Substitutions in a nanobody against the ribonuclease P protein

The target is the protein component of ribonuclease P from Pseudomonadota, part of the enzyme that trims the 5′ ends of precursor tRNAs.

Target sequence: MGDQSPDVDQADHHFRDAYRLRKTDEYSSVFAFKRAIKGRYLIVHFRPNGGDTARLGVVVAKKLARRAVERNRIKRVVREGFRLQRGTLPALDMIVRLHRPLKDATRTSVHEDLSGLLRRLPG

Starting nanobody: QVQLVESGGGLVQAGGSLRLSCAASGSLARYPFAGWYRQAPGKQRELVAAIFNDGIRNYADSVKGRFTLSRDNAKNTVYLQMNSLKPEDTAVYYCNVLRIRSYWGQGTQVTVSS

Co-folded model of the target and the binder:
């Protein structure tokens, strides 16, 4: 425990893993809490996690973004926005979910939608 | 930094009631989340009840209909009314508030005998 002060690269890796929802039951737990706020393109589902830091899961359904490249791009935008703001976010488990297609939306539009939602979180 | 002090725990027979109180050292209105967690021996700490600044309350399925959370911002106190207690409700109960990070009380023991 006390000898786990990894260097910058190690810290970055462990840091990201610790902030990510990975297991199906973690996702189900957030959804079952039934709290959400809706933006133009994204929905943020959330629950208190009892810890000291926010954690993120991302859901982009094939029916809303049929190409894998597009889905991965959306996920990357969401993860980057979360990572940049994580230190100011409340200790919630969050799932950011696309809820409508991004027909005319730009990367900036998705970023702005996420930022607005994160500002509306309780906290 | 807020300090939280729980009270109201104790030994009670199954079917009985207890009311837990959590006194905050500062303005409770500054915290959009307030809630109660519990941890039974050998188990993970679990969220029992939460209240948000929009007034919406959430409860664990195992306590719905039996437990009621309330928040009195004028008294800087969070309450948990526990009715129809069961032996499986035996745990240490912790008060929690959240703005960016969580703040915790030291806990109060609730023991429900059959």
């Amino acid at each position: 425990m006390g000898d786990q002060s990894p260097d910058v690269d190690q810290a970055d890796h462990h840091f990201r893993d610790a902030y990510r929802l990975r297991k199906t039951d973690e996702y189900s737990s957030v959804f079952a809490f039934k709290r959400a706020i809706k933006g133009r393109y994204l929905i943020v589902h959330f629950r208190p996690n009892g810890g000291d830091t926010a954690r993120l899961g991302v859901v982009v359904a094939k029916k809303l973004a049929r190409r894998a490249v597009e889905r991965n791009r959306i996920k990357r935008v969401v993860r980057e926005g979360f990572r940049l703001q994580r230190g100011t976010l409340p200790a919630l488990d969050m799932i950011v979910r696309l809820h409508r297609p991004l027909k005319d939306a730009t990367r900036t539009s998705v970023h702005e939608d996420l930022s607005g939602l994160l500002r509306r979180l309780p906290g | 930094q807020v300090q939280l002090v729980e009270s109201g725990g104790g030994l009670v027979q199954a079917g009985g009631s207890l009311r837990l109180s959590c006194a905050a050292s500062g303005s409770l209105a500054r915290y959009p989340f307030a809630g109660w967690y519990r941890q039974a021996p050998g188990k993970q700490r679990e969220l029992v009840a939460a209240i948000f600044n929009d007034g919406i309350r959430n409860y664990a399925d195992s306590v719905k209909g039996r437990f009621t959370l309330s928040r009195d911002n004028a008294k800087n106190t969070v309450y948990l009314q526990m009715n129809s207690l069961k032996p499986e409700d035996t745990a240490v109960y912790y008060c929690n508030v959240l703005r960016i990070r969580s703040y915790w009380g030291q806990g109060t023991q609730v023991t429900v005998s059959s």

The site on the target includes helical Phe33, strand residues Arg35 and Phe46 to Pro48, a loop containing Gly50 and Gly51, the stretch from Gly87 to Leu92, and Pro122 near the C terminus. All structures and outcomes here are computed predictions, not laboratory measurements.

Numbering is sequential along each chain and follows no antibody scheme. Each variant is built on and compared with the reference, the best design so far, and its substitutions carry forward only if it becomes the new reference.

Problem 1. What do F33V in CDR1 and N58Y in CDR2 do to the starting design?

Solution. Together they are predicted to be beneficial, and this variant becomes the reference. The binder's Phe33 lay against target Pro48, whereas the smaller Val33 meets Pro122. Tyr58 rests on the target's Phe33 as Asn58 did, but gives up a hydrogen bond to that residue's backbone. This comparison alone cannot assign the gain to either substitution.

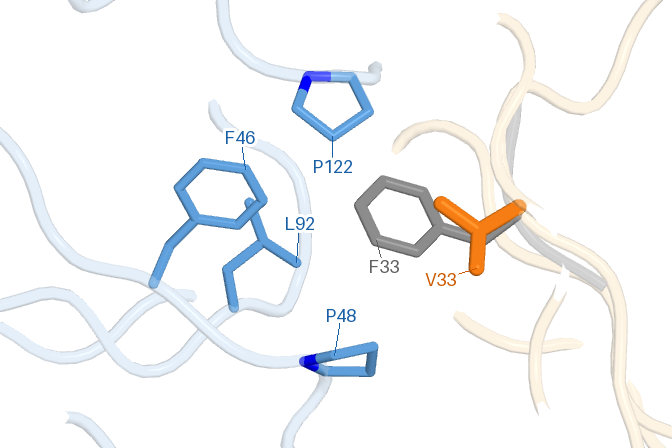
F33V near target Pro48 and Pro122, with the old side chain gray, the new one orange and target residues blue. These views use one predicted model apiece and draw its polar contacts as dashes; the text counts only contacts that most of the models share.

Problem 2. How does P32Y in CDR1 fare alongside I100M in CDR3?

Solution. The variant is a poorer predicted binder. Tyr32 keeps the proline's contacts with target Pro122 and Gly123. Met100, like the isoleucine, touches target Leu89 and bonds backbone to backbone with Ala91, and it also reaches Thr88. With further contacts gained elsewhere in CDR3, the interface offers no clear explanation.

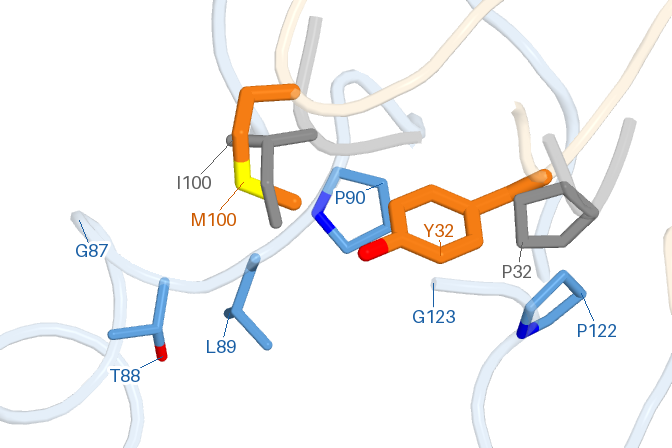
I100M and P32Y with target Thr88, Leu89, Pro122 and Gly123.

Problem 3. What follows from Y58F in CDR2 with L98Y in CDR3?

Solution. The pair is expected to hurt badly. Phe58 stays against target Phe33. Leu98 touched target Ala91, and Tyr98 adds Pro90 and a hydrogen bond to the Ala91 backbone, but binder Ile100 loses target Leu89. The larger ring may displace CDR3, although the two substitutions are not tested separately.

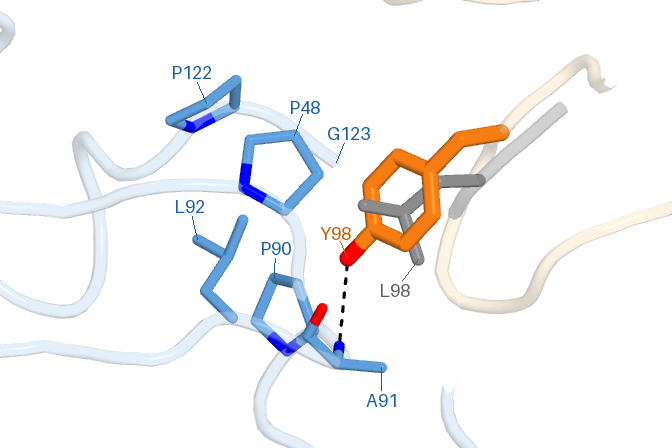
L98Y with target Pro90, Ala91 and Leu92.

Problem 4. What is the effect of adding a hydroxyl in CDR2 through F52Y?

Solution. It is predicted to be strongly deleterious. Binder Phe52 sits among target Phe33, Arg35, Pro48 and Pro122. The tyrosine variant cannot be placed reliably, so its contacts are unknown. Plausibly, this largely nonpolar niche has neither room nor a partner for a hydroxyl.

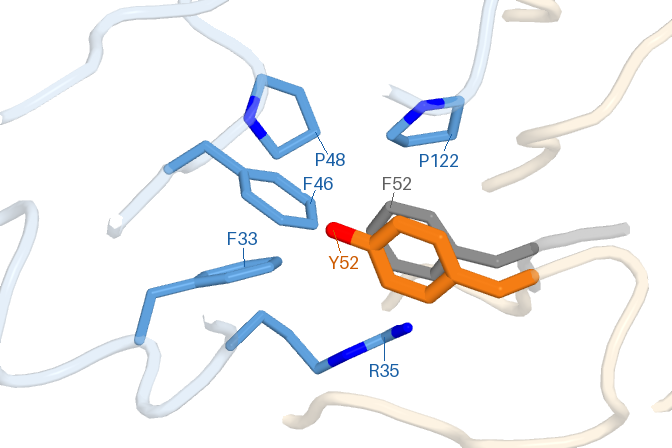
F52Y with target Phe33, Arg35, Pro48 and Pro122.

Problem 5. How does a variant with I56Y in CDR2 and S102L in CDR3 compare?

Solution. The prediction is neutral, so the reference stands. Tyr56 keeps the isoleucine's contact with target Arg35 and adds packing and a hydrogen bond at Phe33. Leu102 lies against target Gly50 and Gly51, which serine only grazed, and reaches Ala91. These gains may be offset as binder Leu98 and Ile100 lose target Ala91 and Leu89, respectively.

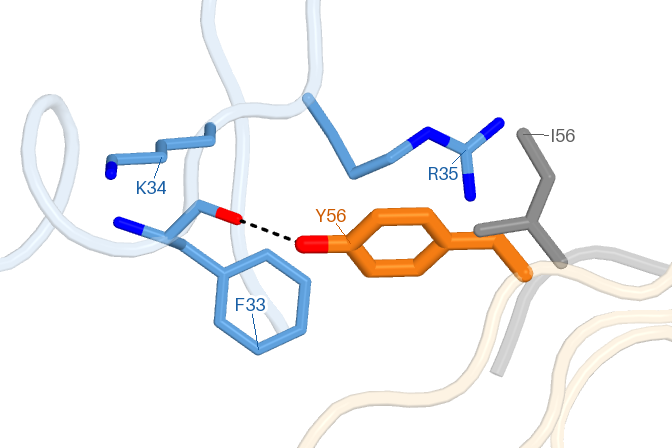
I56Y with target Phe33, Lys34 and Arg35.

Problem 6. What happens when D54Y replaces a CDR2 acid with an aromatic residue?

Solution. The result is a much poorer predicted binder. Asp54 formed a salt bridge with target Arg35, while Tyr54 finds no lasting partner. Binder Ser102 gains a hydrogen bond to target Gly51, evidently without compensating. The cost could come from the lost charge or from the bulky ring.

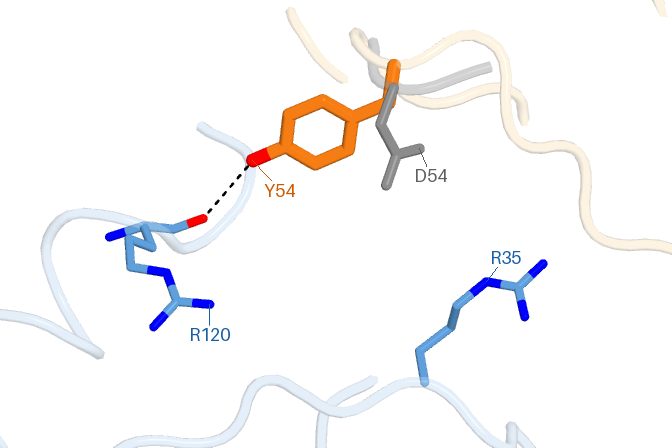
D54Y with target Arg35 and Arg120.

Problem 7. And what of D54F at the same position?

Solution. This too is expected to hurt greatly. Phenylalanine cannot form the aspartate's salt bridge with target Arg35, and the modelled complex is too uncertain to show new contacts. Since both rings fare badly, the tyrosine's hydroxyl was probably not the cause.

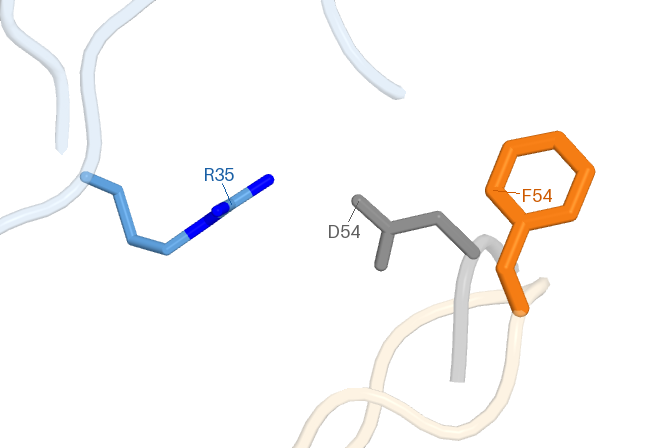
D54F with target Arg35.

Problem 8. What does L98W do on its own?

Solution. It is predicted to be highly deleterious. Where leucine touched target Ala91, Trp98 spreads across Pro48, Pro90, Leu92, Pro122 and Gly123 and bonds to the Ala91 backbone. Other contacts appear too, but binder Phe52, Ile56 and Ile100 lose target Pro48, Arg35 and Leu89, respectively. The indole seems to win its contacts by disturbing the fit of the wider interface.

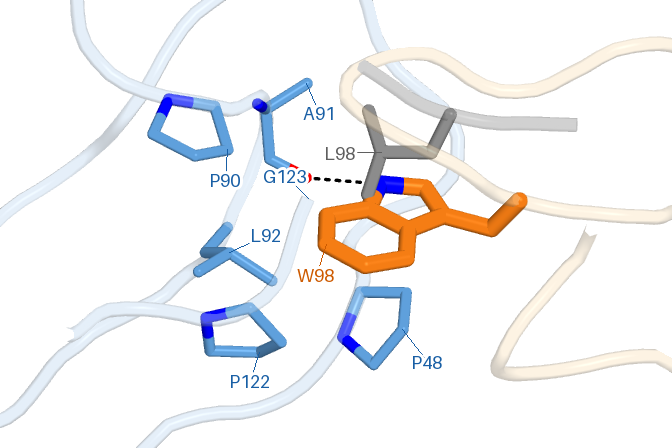
L98W with target Pro48, Pro90, Ala91 and Pro122.

Problem 9. What comes of enlarging two nonpolar side chains with V33I and I100F?

Solution. Predicted binding is about unchanged, and neither is kept. Ile33 adds target Pro48 to the valine's contact with Pro122. Phe100 trades target Leu89 for Gly123 while preserving the backbone hydrogen bond with Ala91. Both changes may be tolerated, or their effects may cancel.

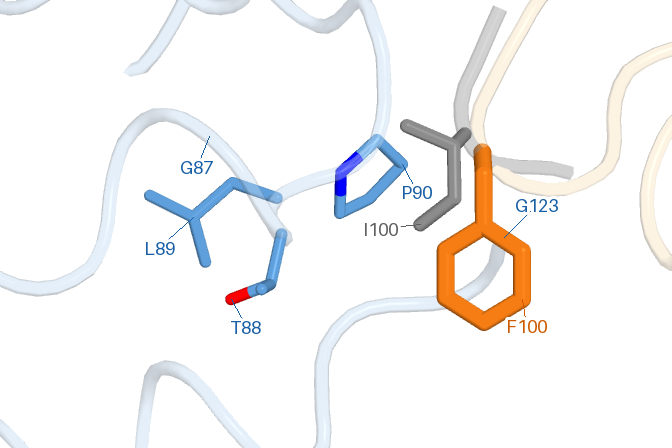
I100F with target Leu89, Pro90 and Gly123.

Problem 10. How does the design respond to P32L in CDR1?

Solution. The substitution is expected to help, and it joins the reference. Leu32 keeps target Pro122 and exchanges Gly123 for Pro90. Binder Leu98 also reaches that proline, Arg101 meets target Asp52, and Ser102 bonds to the backbone of target Gly51. A flexible aliphatic side chain probably suits the nonpolar proline rings, and may help CDR3 settle.

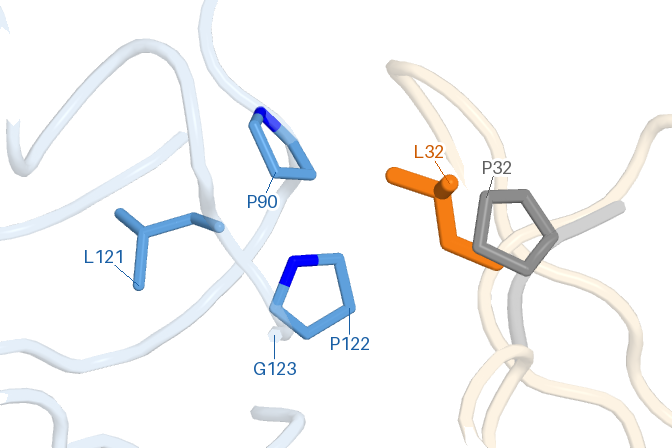
P32L with target Pro90, Pro122 and Gly123.

Problem 11. What is the consequence of R99S in CDR3?

Solution. This variant is a poorer predicted binder. Arginine and serine alike only brush target Pro90, but their neighbours change. Binder Ile100 loses target Thr88 and its backbone bond with Ala91, and Arg101 leaves target Asp52, although framework Tyr37 gains a bond to target Gly50. Arg99 may therefore act indirectly, by supporting the loop's shape.

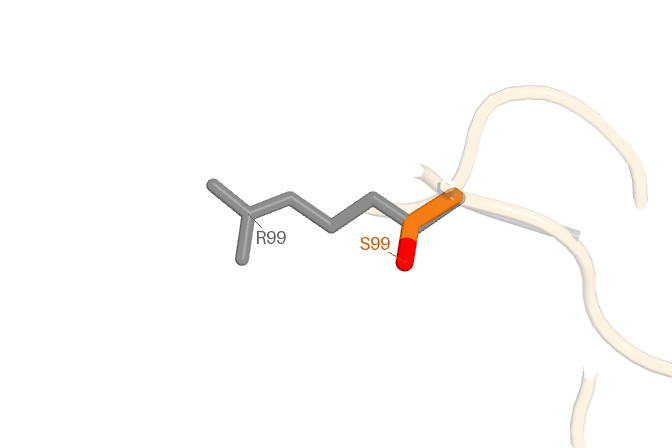
R99S, with no target residue near enough to be drawn.

Problem 12. What if S102D puts an acid into CDR3?

Solution. A strongly deleterious effect is predicted. Ser102 hydrogen-bonded to the backbone of target Gly51, and no trustworthy arrangement emerges for the aspartate variant. A carboxylate is costly to remove from water and cannot donate a hydrogen bond, and nearby target Asp52 might also repel it.

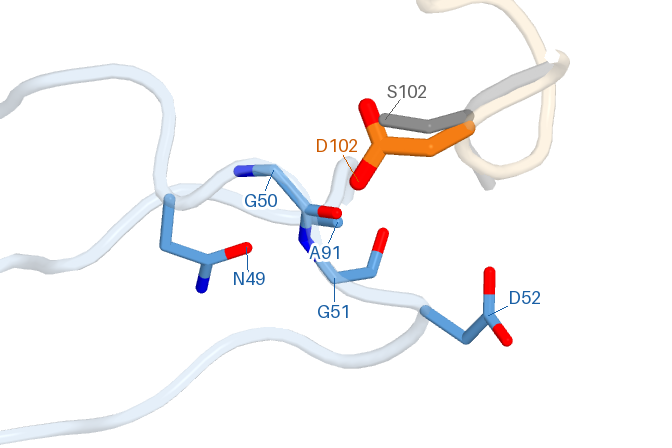
S102D laid onto the earlier design's pose, with target Gly50, Gly51 and Asp52.

Problem 13. How does F52I, an aromatic-to-aliphatic substitution, fare?

Solution. It is expected to hurt severely. In the current reference, binder Phe52 touches target Phe33, Phe46, Pro48 and Pro122. Ile52 reaches only Phe33 and Arg35 of the target, and binder Ile56 loses its contact with that arginine. Hydrophobicity alone appears insufficient, perhaps because spanning this niche takes a broad, flat ring.

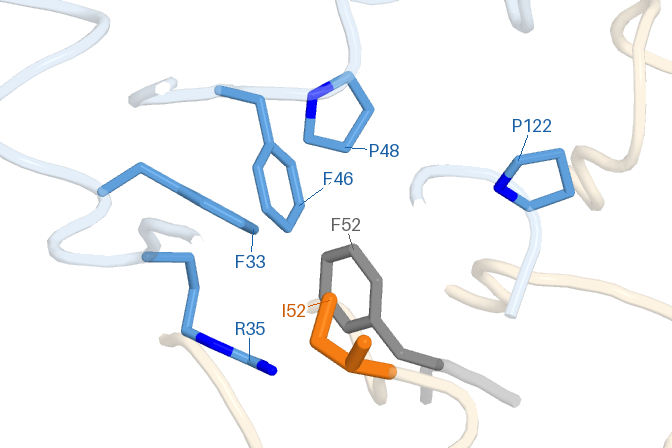
F52I with target Phe33, Phe46, Pro48 and Pro122.

Problem 14. What does an amide in CDR3, introduced by S102N, bring?

Solution. It yields a better predicted binder, which becomes the reference. Asn102 keeps the serine's hydrogen bond to the target Gly51 backbone and also nestles against Gly50, though binder Arg101 loses target Asp52. Glycines leave their backbone accessible, and an uncharged amide may suit them because, unlike aspartate, it can donate a hydrogen bond.

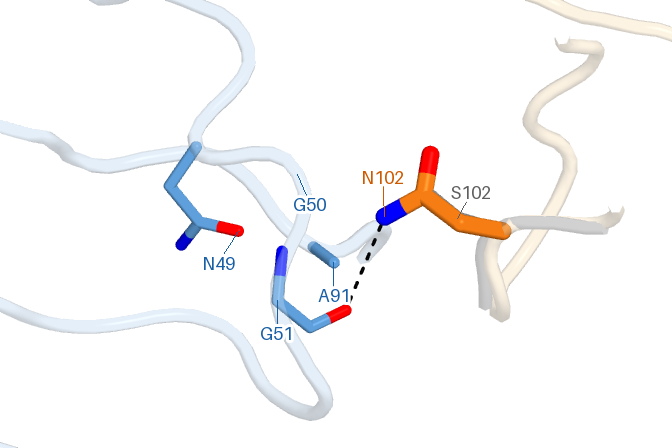
S102N with target Asn49, Gly50 and Gly51.

Problem 15. What happens when Y58N restores the starting residue?

Solution. The reversal is predicted to be neutral, so Tyr58 stays. Both residues rest on target Phe33, and asparagine regains the hydrogen bond to its backbone. This hints that F33V supplied the first variant's gain, although the binder has changed since then.

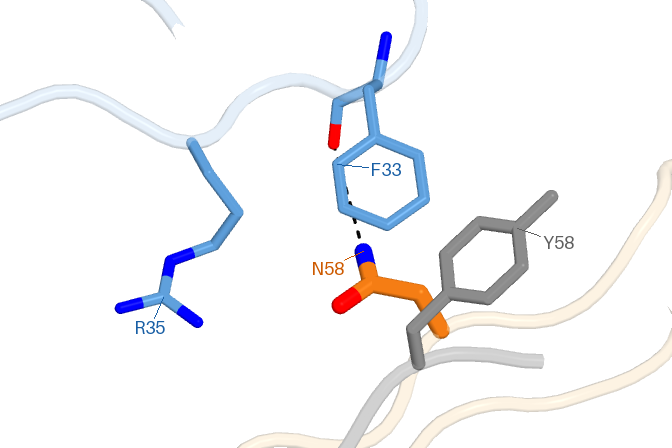
Y58N with target Phe33 and Arg35.

Problem 16. What effect does G55D have in CDR2?

Solution. It is expected neither to help nor to hurt, and is not kept. Neither glycine nor aspartate makes a persistent contact with the target here, which probably explains why the added charge matters so little.

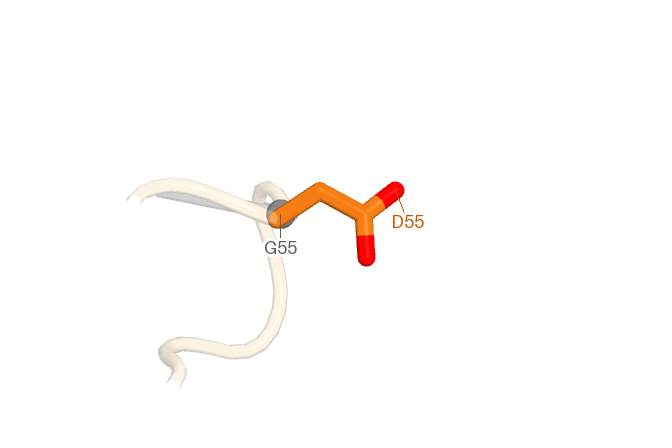
G55D, with no target residue within drawing distance.

Problem 17. What results from removing two side chains with Y58G and L98G?

Solution. The variant is a far poorer predicted binder. Gly58 scarcely reaches target Phe33, and Gly98 gives up the leucine's contacts with target Pro90 and Ala91. Among other shifts, binder Ile100 loses target Leu89 and its backbone bond with Ala91. Lost packing and added flexibility are both plausible causes, and neither substitution can be singled out.

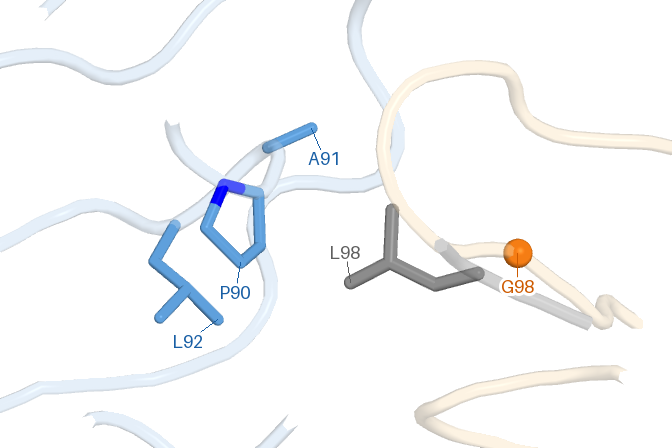
L98G with target Pro90, Ala91 and Leu92.

Problem 18. What if F52E and D54V move the acid along CDR2?

Solution. The combination is predicted to be very deleterious. Glu52 takes over the salt bridge with target Arg35, while Val54 makes no stable contact. The ring's packing against target Phe33, Pro48 and Pro122 disappears, and binder Leu32, Leu47 and Asn53 lose contacts as well. A relocated salt bridge apparently cannot make up for this.

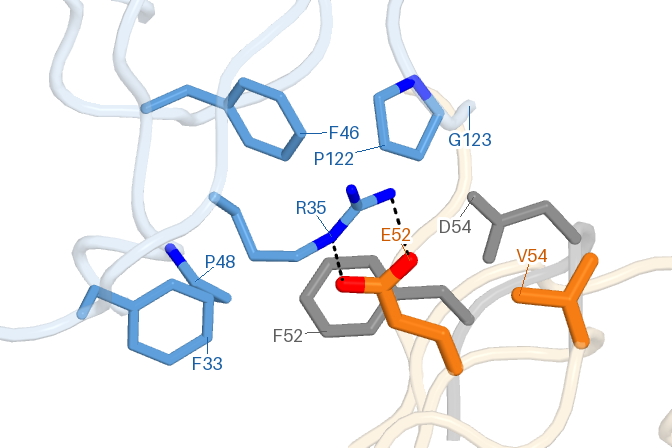
F52E and D54V with target Phe33, Arg35, Pro48 and Pro122.

Problem 19. How does D54N, which turns the acid into an amide, compare?

Solution. It is predicted to be neutral, and Asp54 remains. The salt bridge with target Arg35 is gone, and Asn54 only skims target Pro122 and Gly123. The charge therefore looks dispensable, suggesting that tyrosine and phenylalanine suffered here from their bulk or hydrophobicity.

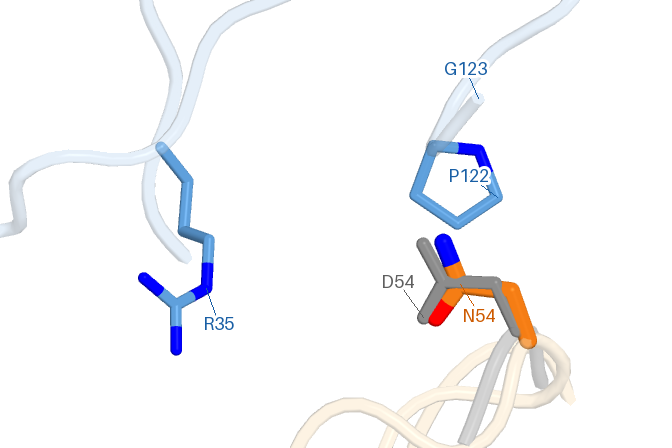
D54N with target Arg35, Pro122 and Gly123.

The best design overall is the variant from Problem 14, carrying P32L, F33V, N58Y and S102N. It is a far better predicted binder than the starting nanobody, and its interface is modelled with confidence.

Final sequence: QVQLVESGGGLVQAGGSLRLSCAASGSLARYLVAGWYRQAPGKQRELVAAIFNDGIRYYADSVKGRFTLSRDNAKNTVYLQMNSLKPEDTAVYYCNVLRIRNYWGQGTQVTVSS

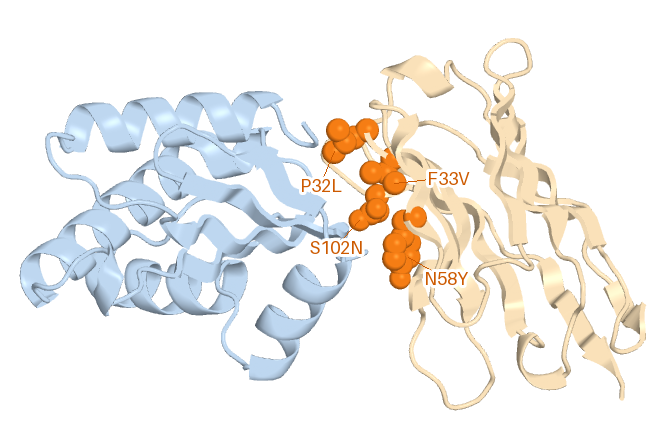
The whole final complex, with the target pale blue, the binder pale orange and side chains that differ from the start as orange spheres.

Against this target, the predictions favor a closely fitted nonpolar centre. Binder position 52 prefers phenylalanine, set among target Phe33, Pro48 and Pro122, over tyrosine or isoleucine. Leucines at 32 and 98 cover the surface around target Pro90, and every variant with an aromatic residue or glycine at 98 fares much worse. In CDR3, the predictions also favor keeping Arg99, preserving the backbone bond from Ile100 to target Ala91, and offering target Gly51 an uncharged hydrogen-bonding side chain at 102, with asparagine the best tried and aspartate one to avoid.

Elsewhere the predictions allow more freedom. Binder position 33 appears to accept valine or isoleucine, 55 glycine or aspartate, and 58 tyrosine or asparagine. Position 54, beside target Arg35, is best kept small and polar, whether charged or not. Added bulk deserves caution even when it brings new contacts, especially if existing ones are lost in exchange.